# Fitting a minibinder to the mixed surface of RlpA

The site on RlpA, an endolytic peptidoglycan transglycosylase from Pseudomonadota, mixes aromatic rings with acidic and basic side chains, spread over strands and loops. A binder has to cover the greasy parts while leaving the polar groups a partner or access to water. Nothing here has been measured: all structures and all effects on binding are a model's predictions.

Target sequence: MPPSRLRARLALVLAPFVLASCTQVNPRHDGTREAPLNCTQARHYQEAGTASWYGREHHGRRTASGQTFNMHGLTAAHRTLPFGSRIRVTNVGNGRSVVLTVNDRGPFIKGRFLDVSYRAARDLDFVRAGITRVKVEAVHAC

Starting minibinder, 68 residues: ESLRDRGRRYFVRLAVPLIERLEALREEGRPDSEEGRAVKARLRALRRRYRYGPSPSLLFDMRRILDQ

Predicted starting complex, target first:
């Protein structure tokens, strides 16, 4: 059994396994534990939870999509939305809203489901707080 | 696909389970146990070895989890 299949196959059965790789081609490729959403799932995506933001220390690094992170752009990191997805993010505490493009993967820490750029955090008015509760809904995907 | 894109995917594959394990150890009150120290050391070694690796969000996660 080739190792590119990695495994412990039945790993899949669980937990961790699926592994990383390569896309080669493909999807579950990024070595993440979750497959990317398909277009139908992405078009109907809605979720609420806690977001945080990242900025200057990461400016200029390559995101998971291969783009250069610009802290002044309107972008987000999400674990499973297709890159290029456009999401409306609303800060529940103040009602502010912004449309962001998903260009990065993460966050992978429990309790967070979205990281936004500095500019997004400014427009949502939560830079000082560092985190806030948000609602996210797809505007355009695929 | 550049070598950097492949390195990023491989880095995520190795690092995410370690981040998850360290979070579990924190919930159990044991982030500084022998196992917790070993997981932190592995995460730091991965970061050093794959200097093209972490995407911004993953690097941010590592900072949050390693600085606790």
């Amino acid at each position: 059994m080739p190792p590119s299949r990695l495994r412990a196959r039945l790993a899949l059965v669980l937990a961790p396994f699926v592994l990383a790789s390569c896309t080669q081609v493909n999807p579950r490729h990024d070595g993440t534990r979750e497959a990317p959403l398909n277009c139908t799932q992405a078009r109907h995506y809605q979720e609420a939870g806690t977001a945080s933001w990242y900025g200057r220390e990461h400016h200029g690094r390559r995101t998971a999509s291969g783009q250069t992170f610009n802290m002044h752009g309107l972008t987000a990191a999400h674990r499973t939305l297709p890159f290029g997805s456009r999401i409306r993010v609303t800060n529940v505490g103040n009602g502010r809203s912004v449309v962001l493009t998903v260009n990065d993967r993460g966050p992978f820490i429990k309790g967070r489901f979205l990281d936004v750029s500095y500019r997004a955090a400014r427009d949502l008015d939560f830079v000082r707080a560092g985190i806030t509760r948000v609602k996210v809904e797809a505007v355009h995907a695929c | 696909e550049s070598l950097r894109d492949r390195g990023r995917r491989y880095f995520v594959r190795l690092a995410v389970p370690l981040i998850e394990r360290l979070e579990a150890l924190r919930e159990e009150g044991r982030p500084d146990s022998e196992e917790g120290r070993a997981v932190k050391a592995r995460l730091r070694a991965l970061r050093r070895r794959y200097r093209y690796g972490p995407s911004p969000s993953l690097l941010f996660d590592m900072r949050r989890i390693l600085d606790q």

Each step applies one or more swaps to the current lead, the best design so far. Swaps always refer to the binder, and target residues are marked as such.

## The surfaces of helices 1 and 3

Step 1 pairs R13I in helix 1 with S57Y in helix 3, and the modelled interaction gets weaker. Both swaps add hydrophobic surface, but neither the start nor the variant is placed reliably on the target, so no contact explains the loss.

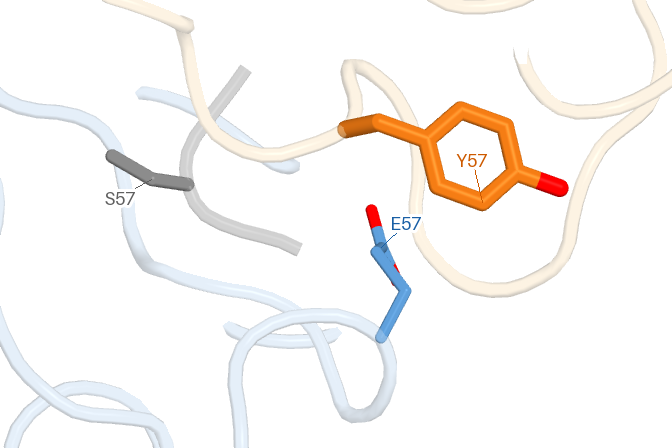
S57Y near target E57, with the old binder laid onto the new pose; close-ups show the old side chain in gray, the new one in orange and target residues in blue. Throughout, dashed lines are the polar contacts of just the one model drawn; the text counts only contacts that most of the models share.

Step 2 tries E20W and P56Y, which together are expected to hurt. Large rings replace an acid in helix 1 and a proline at the start of helix 3. The binding geometry stays uncertain, as does the cause.

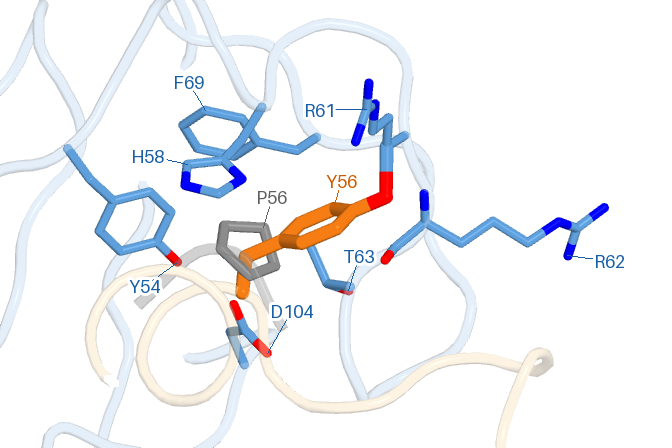
P56Y among target Y54, H58, R61 and F69.

Step 3, E1H, leaves predicted binding about where it was. The swap sits in the loop at the binder's N terminus and brings no definite pose. The start remains the current lead.

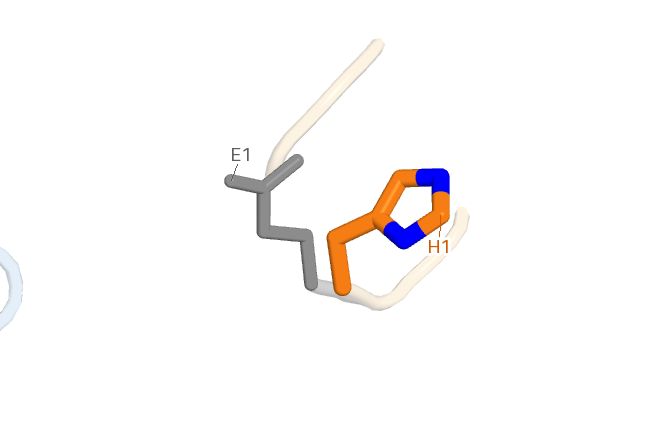
E1H, with the old binder laid onto the new pose and no target residue near enough to draw.

Step 4 combines D5F and P17A in helix 1 with S57A in helix 3; by the model, this design is less likely to bind. Alanine generally suits a helix better than proline or serine, but there is no trustworthy complex in which to trace its effect.

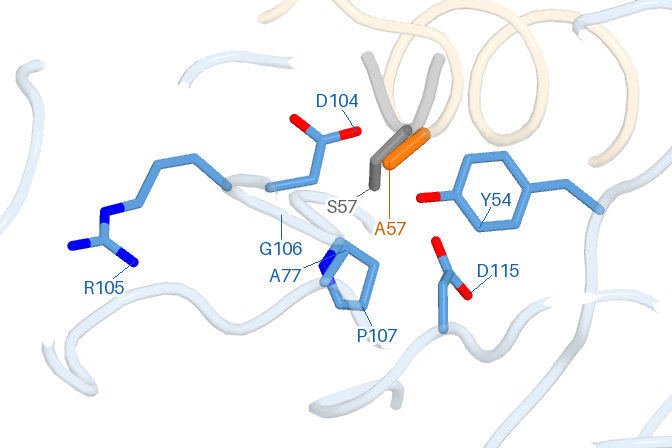
S57A beside target Y54, D104 and D115.

In step 5, R13S, S57Y and D61L weaken the modelled interaction. The binder loses a charge of each sign and helix 3 becomes greasier, yet its position on RlpA stays unresolved.

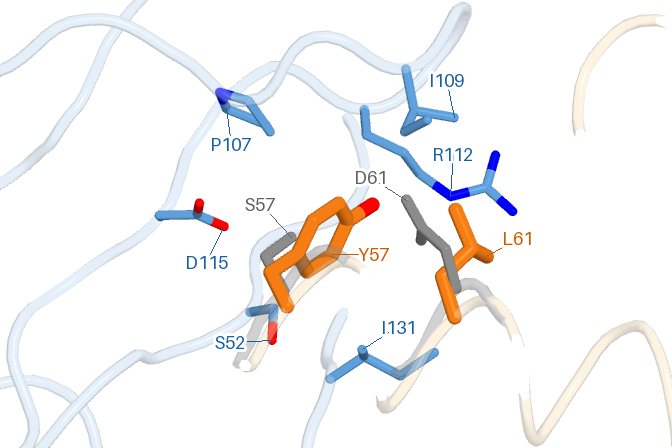
S57Y and D61L near target P107, I109, R112 and D115, with the old binder laid onto the new pose.

Step 6 makes R13F, I19Q and E20K, all in helix 1, and the set is expected to hurt. Again there are no dependable contacts to interpret, and the starting sequence stays in place.

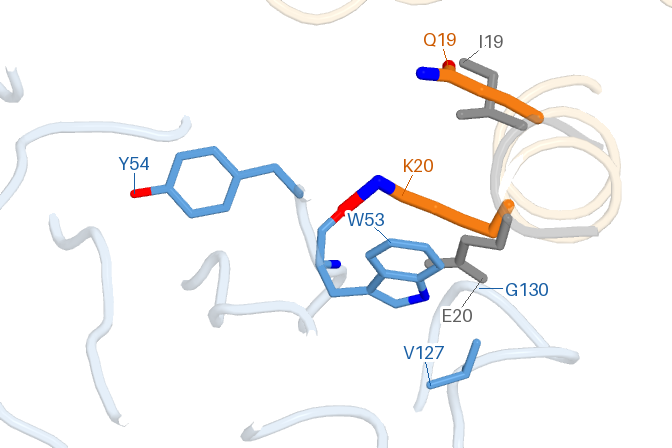
E20K and I19Q near target W53, Y54 and V127, with the old binder laid onto the new pose.

## Helix 1 and the target loop around F108

Step 7 makes the single swap E23Q, and the modelled interaction gets stronger. The binder now takes a defined position, with its Q23 lying against target I109 and K110 and hydrogen bonding to the K110 backbone. Glutamine is about the size of glutamate but can donate a hydrogen bond as well as accept one, which may be why it suits this loop. This design becomes the current lead.

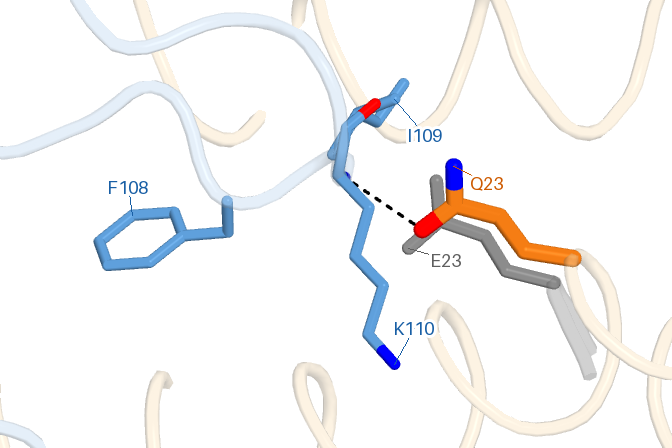
E23Q beside target F108, I109 and K110.

Step 8, R8E with L58P, makes binding far less likely by the model. In the lead, binder R8 touches target A64 and sits near the like charge of target R62, while binder L58 rests on target F108. The variant has no reliable pose. Reversing the charge looks reasonable on paper, so proline disrupting helix 3 is a plausible cause, though the swaps are not tested apart.

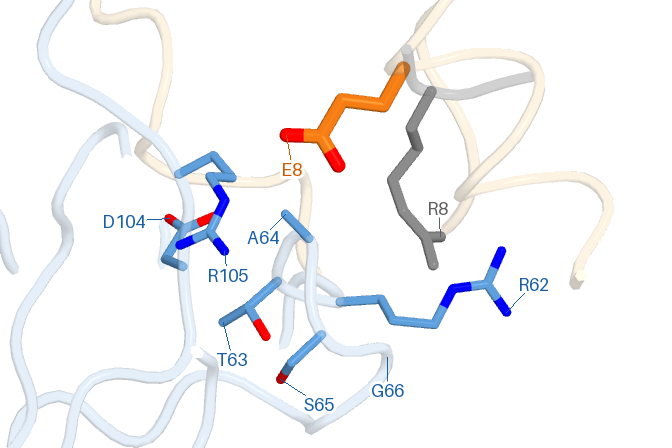
R8E near target R62, A64 and D104, with the variant laid onto the earlier design's pose.

With Q23L, R63K and R64E in step 9, the modelled interaction becomes much weaker. Leucine cannot make the side-chain hydrogen bond of binder Q23. In helix 3 of the lead, R63 forms a salt bridge with target E57, while R64 pairs with target D115, hydrogen bonds to target S52 and touches target I109. An acid at 64 could repel D115, but the pose is lost and the blame cannot be divided.

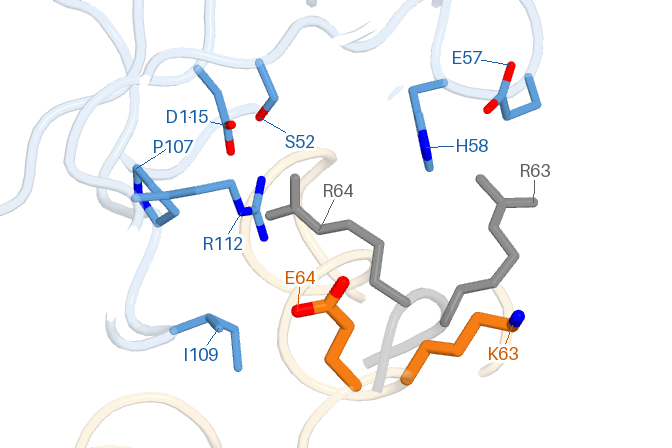
R64E and R63K near target S52, E57, R112 and D115.

Step 10 tests E20F alone, and it is expected to hurt. Binder E20 has no lasting contact with the target in this lead, yet with phenylalanine the whole placement becomes uncertain. The contacts do not explain this.

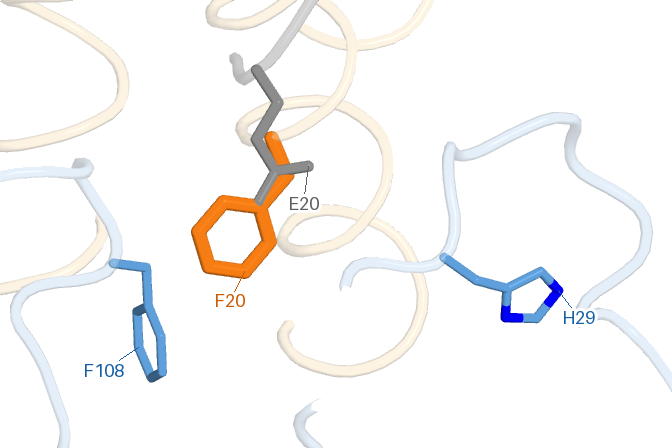
E20F near target H29 and F108.

## Helix 3 and the strands around target Y54

Step 11 brings together E20K, P56A and S57A, and predicted binding falls sharply. In the lead, binder P56 nestles among target Y54, H58, T63 and F69. Binder S57 touches target Y54 and hydrogen bonds to target D115 and, through its own backbone, to target D104. The variant no longer settles on the site. Trimming these side chains may loosen the fit, but the charge reversal at 20 could matter too.

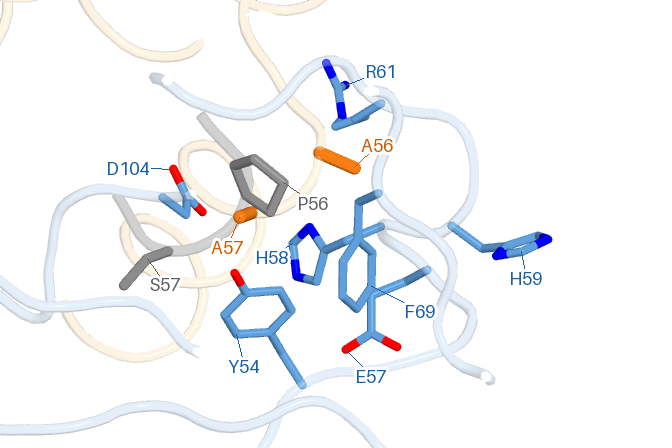
P56A and S57A near target Y54, H58, F69 and D104, with the variant laid onto the earlier design's pose.

Step 12 introduces V16I and F60H, which are expected to help. The larger I16 in helix 1 keeps valine's contact with target F108 and also reaches target T32. In helix 3, F60 lies against target W53, Y54 and D115; H60 stays on Y54 and hydrogen bonds to target S52 and the W53 backbone. A polar ring plausibly suits a strand that offers both aromatic surface and hydrogen-bond partners. Binder R9 also gains contact with target H29 and D30. Either swap may be responsible, and both enter the current lead.

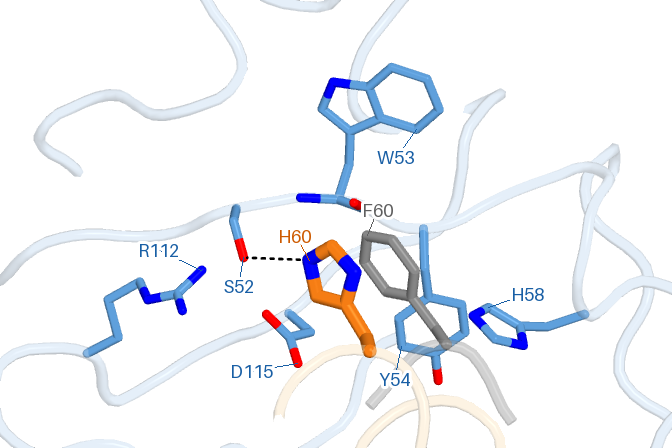
F60H beside target S52, W53, Y54 and D115.

Step 13 applies R8A, R51K, P56T and L58F; the model finds this design far less likely to bind. Removing binder R8 should ease repulsion from target R62, but the other swaps alter working contacts: the backbone of binder R51 bonds to target R61, binder P56 fills the hollow by target Y54 and F69, and binder L58 meets target F108. No dependable pose remains. Branched threonine or bulkier phenylalanine may fit poorly, though neither is isolated.

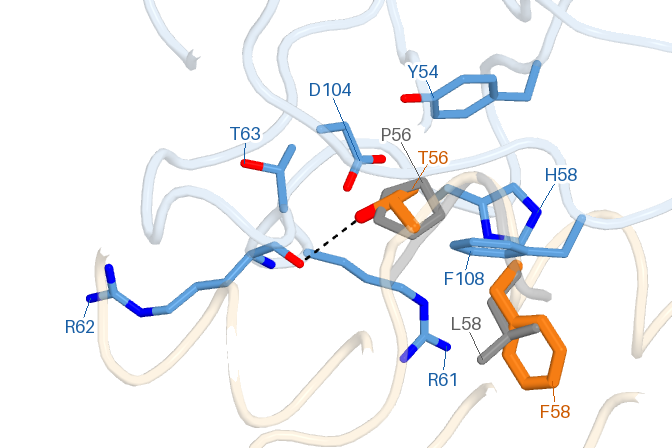
P56T and L58F among target Y54, H58, R61 and F108.

In step 14, S57A, D61S and R64Q make the modelled interaction much stronger. The lead has binder D61 near target D115 and binder R64 near target R112, both like-charge pairings. Neutral S61 keeps the hydrogen bond to the target F108 backbone and lies against target F108 and I109. Binder Q64 hydrogen bonds to target R112 and touches I109.

Binder A57 gives up serine's bond to target D115 but keeps the contact with target Y54 and its backbone bond to target D104, while binder S55 loses its bond to D104. Relief of repulsion plausibly outweighs these losses, although no swap can be credited alone. All three pass into the current lead.

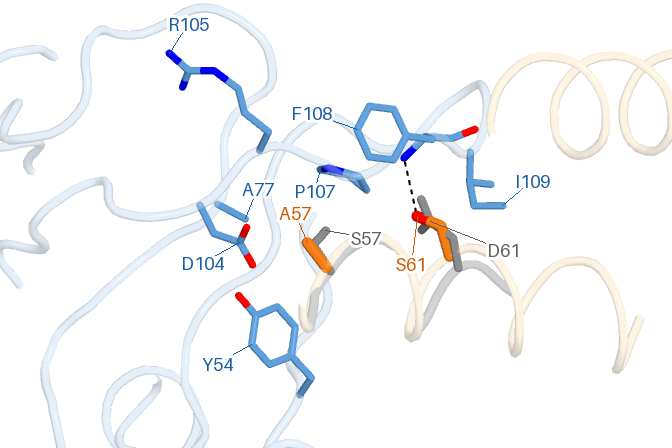
S57A and D61S near target Y54, D104, F108 and I109.

Step 15 makes R9N, G53Y, L59Q and H60I, a set expected to hurt badly. Binder N9 loses arginine's contacts with target H29 and D30, and Y53 in the binder's loop finds no steady partner. Binder Q59 trades packing against target H58 and R61 for a hydrogen bond to R61. Binder I60 touches target Y54 and H58 but cannot make histidine's bonds to target S52 and W53. These losses may explain the drop, which new contacts from binder S55 to target A64 and D104 do not offset.

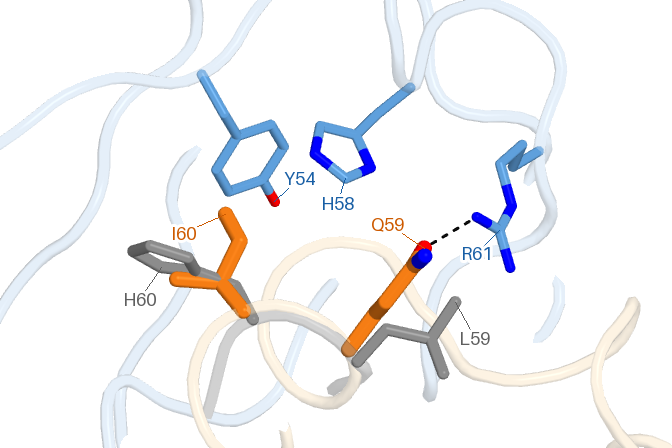
H60I and L59Q near target Y54, H58 and R61, with the old binder laid onto the new pose.

## Helix 1 and the turn into helix 3

Step 16, L14R, has no appreciable effect on predicted binding. Neither side chain at this helix 1 position holds a contact with the target, which fits the flat result. The current lead keeps its leucine.

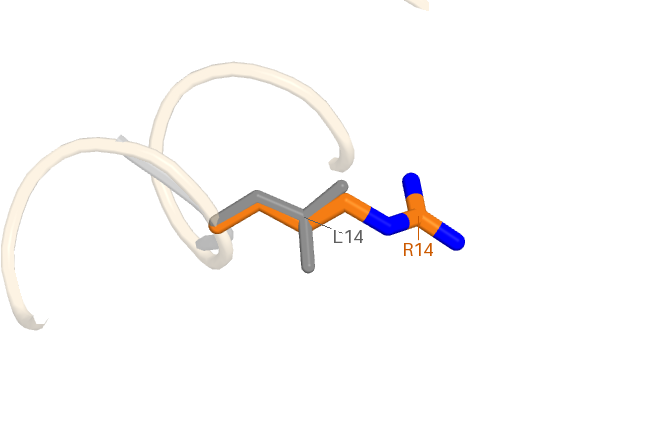
L14R, with no target residue near enough to draw.

Step 17 combines E20F, A24E, R51P and P56A, and by the model the design is more likely to bind. Binder E20, which in this lead forms a salt bridge with target R33, gives way to a ring lying against target F108 and K110. Binder E24 only grazes K110, and the backbone of binder P51 hydrogen bonds to target R61. Binder A56 touches less of the hollow than proline does but forms a backbone-to-backbone hydrogen bond with target R62, possibly through the amide hydrogen that proline lacks.

Elsewhere, binder Q23 gains a bond to the target F108 backbone, and binder S55 engages target A64 and D104. Contacts from binder V12, H60 and I65 to target G31, S52 and I109, respectively, disappear. E20F is unfavorable alone in step 10, and P56A belongs to the losing set of step 11, so their value probably depends on the surrounding sequence. All four swaps are kept.

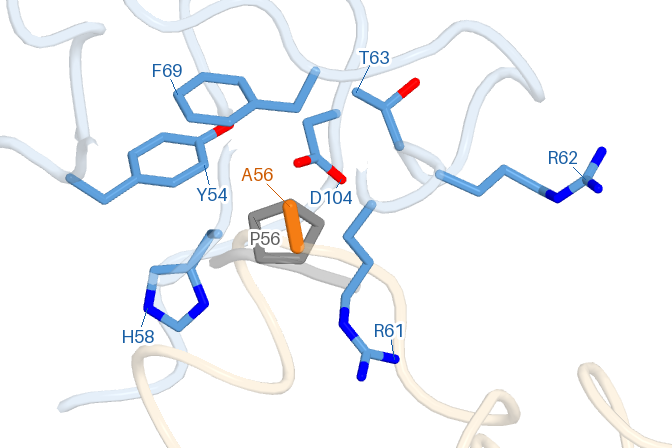
P56A among target Y54, R61, R62 and F69.

## The whole interface

The design from step 17 is the best overall, with a confidently modelled interface and predicted binding far stronger than the start's. It carries V16I, E20F, E23Q, A24E, R51P, P56A, S57A, F60H, D61S and R64Q.

Final sequence: ESLRDRGRRYFVRLAIPLIFRLQELREEGRPDSEEGRAVKARLRALRRRYPYGPSAALLHSMRQILDQ

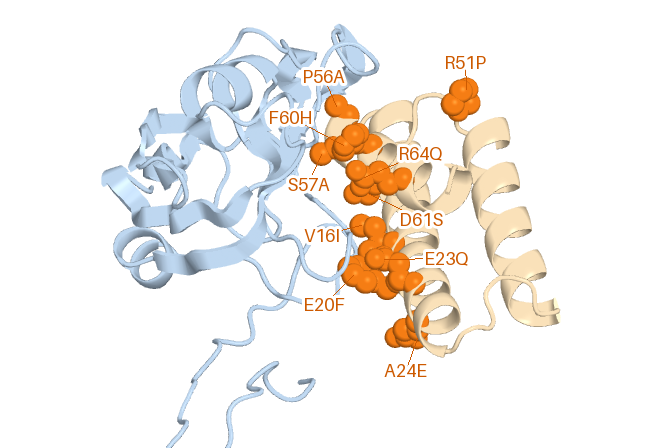
The final complex, with the target in pale blue, the binder in pale orange and side chains that differ from the start as orange spheres.

The predictions favor a binder that sets the start of helix 3 against target Y54. Small side chains at binder 56 and 57 go with backbone hydrogen bonds to target R62 and D104, while the preceding loop bonds to target R61 through the backbones of P51 and P54, and to D104 through S55. A polar ring at binder 60 can both cover target Y54 and bond to target W53 and H58. Leucines at binder 58 and 59 meet target F108 on one side and target H58 and R61 on the other. At binder 61 and 64, near the oppositely charged target R112 and D115, neutral hydrogen-bonding side chains fare best.

On helix 1, the model favors hydrophobic side chains at 16, 19 and 20 around target F108, the ring at 20 only in the later sequence context. Glutamine at binder 23, bonded to that loop's backbone, is the one gain shown by a lone swap, and binder E27 adds a salt bridge to target K110.

The predictions argue against like charges facing target R112 or D115, proline within helix 3 at 58, tyrosine at binder 56 or 57, and aliphatic replacements for binder Q23 or H60. These warnings come from grouped swaps, so each is a tendency that may shift with the rest of the sequence.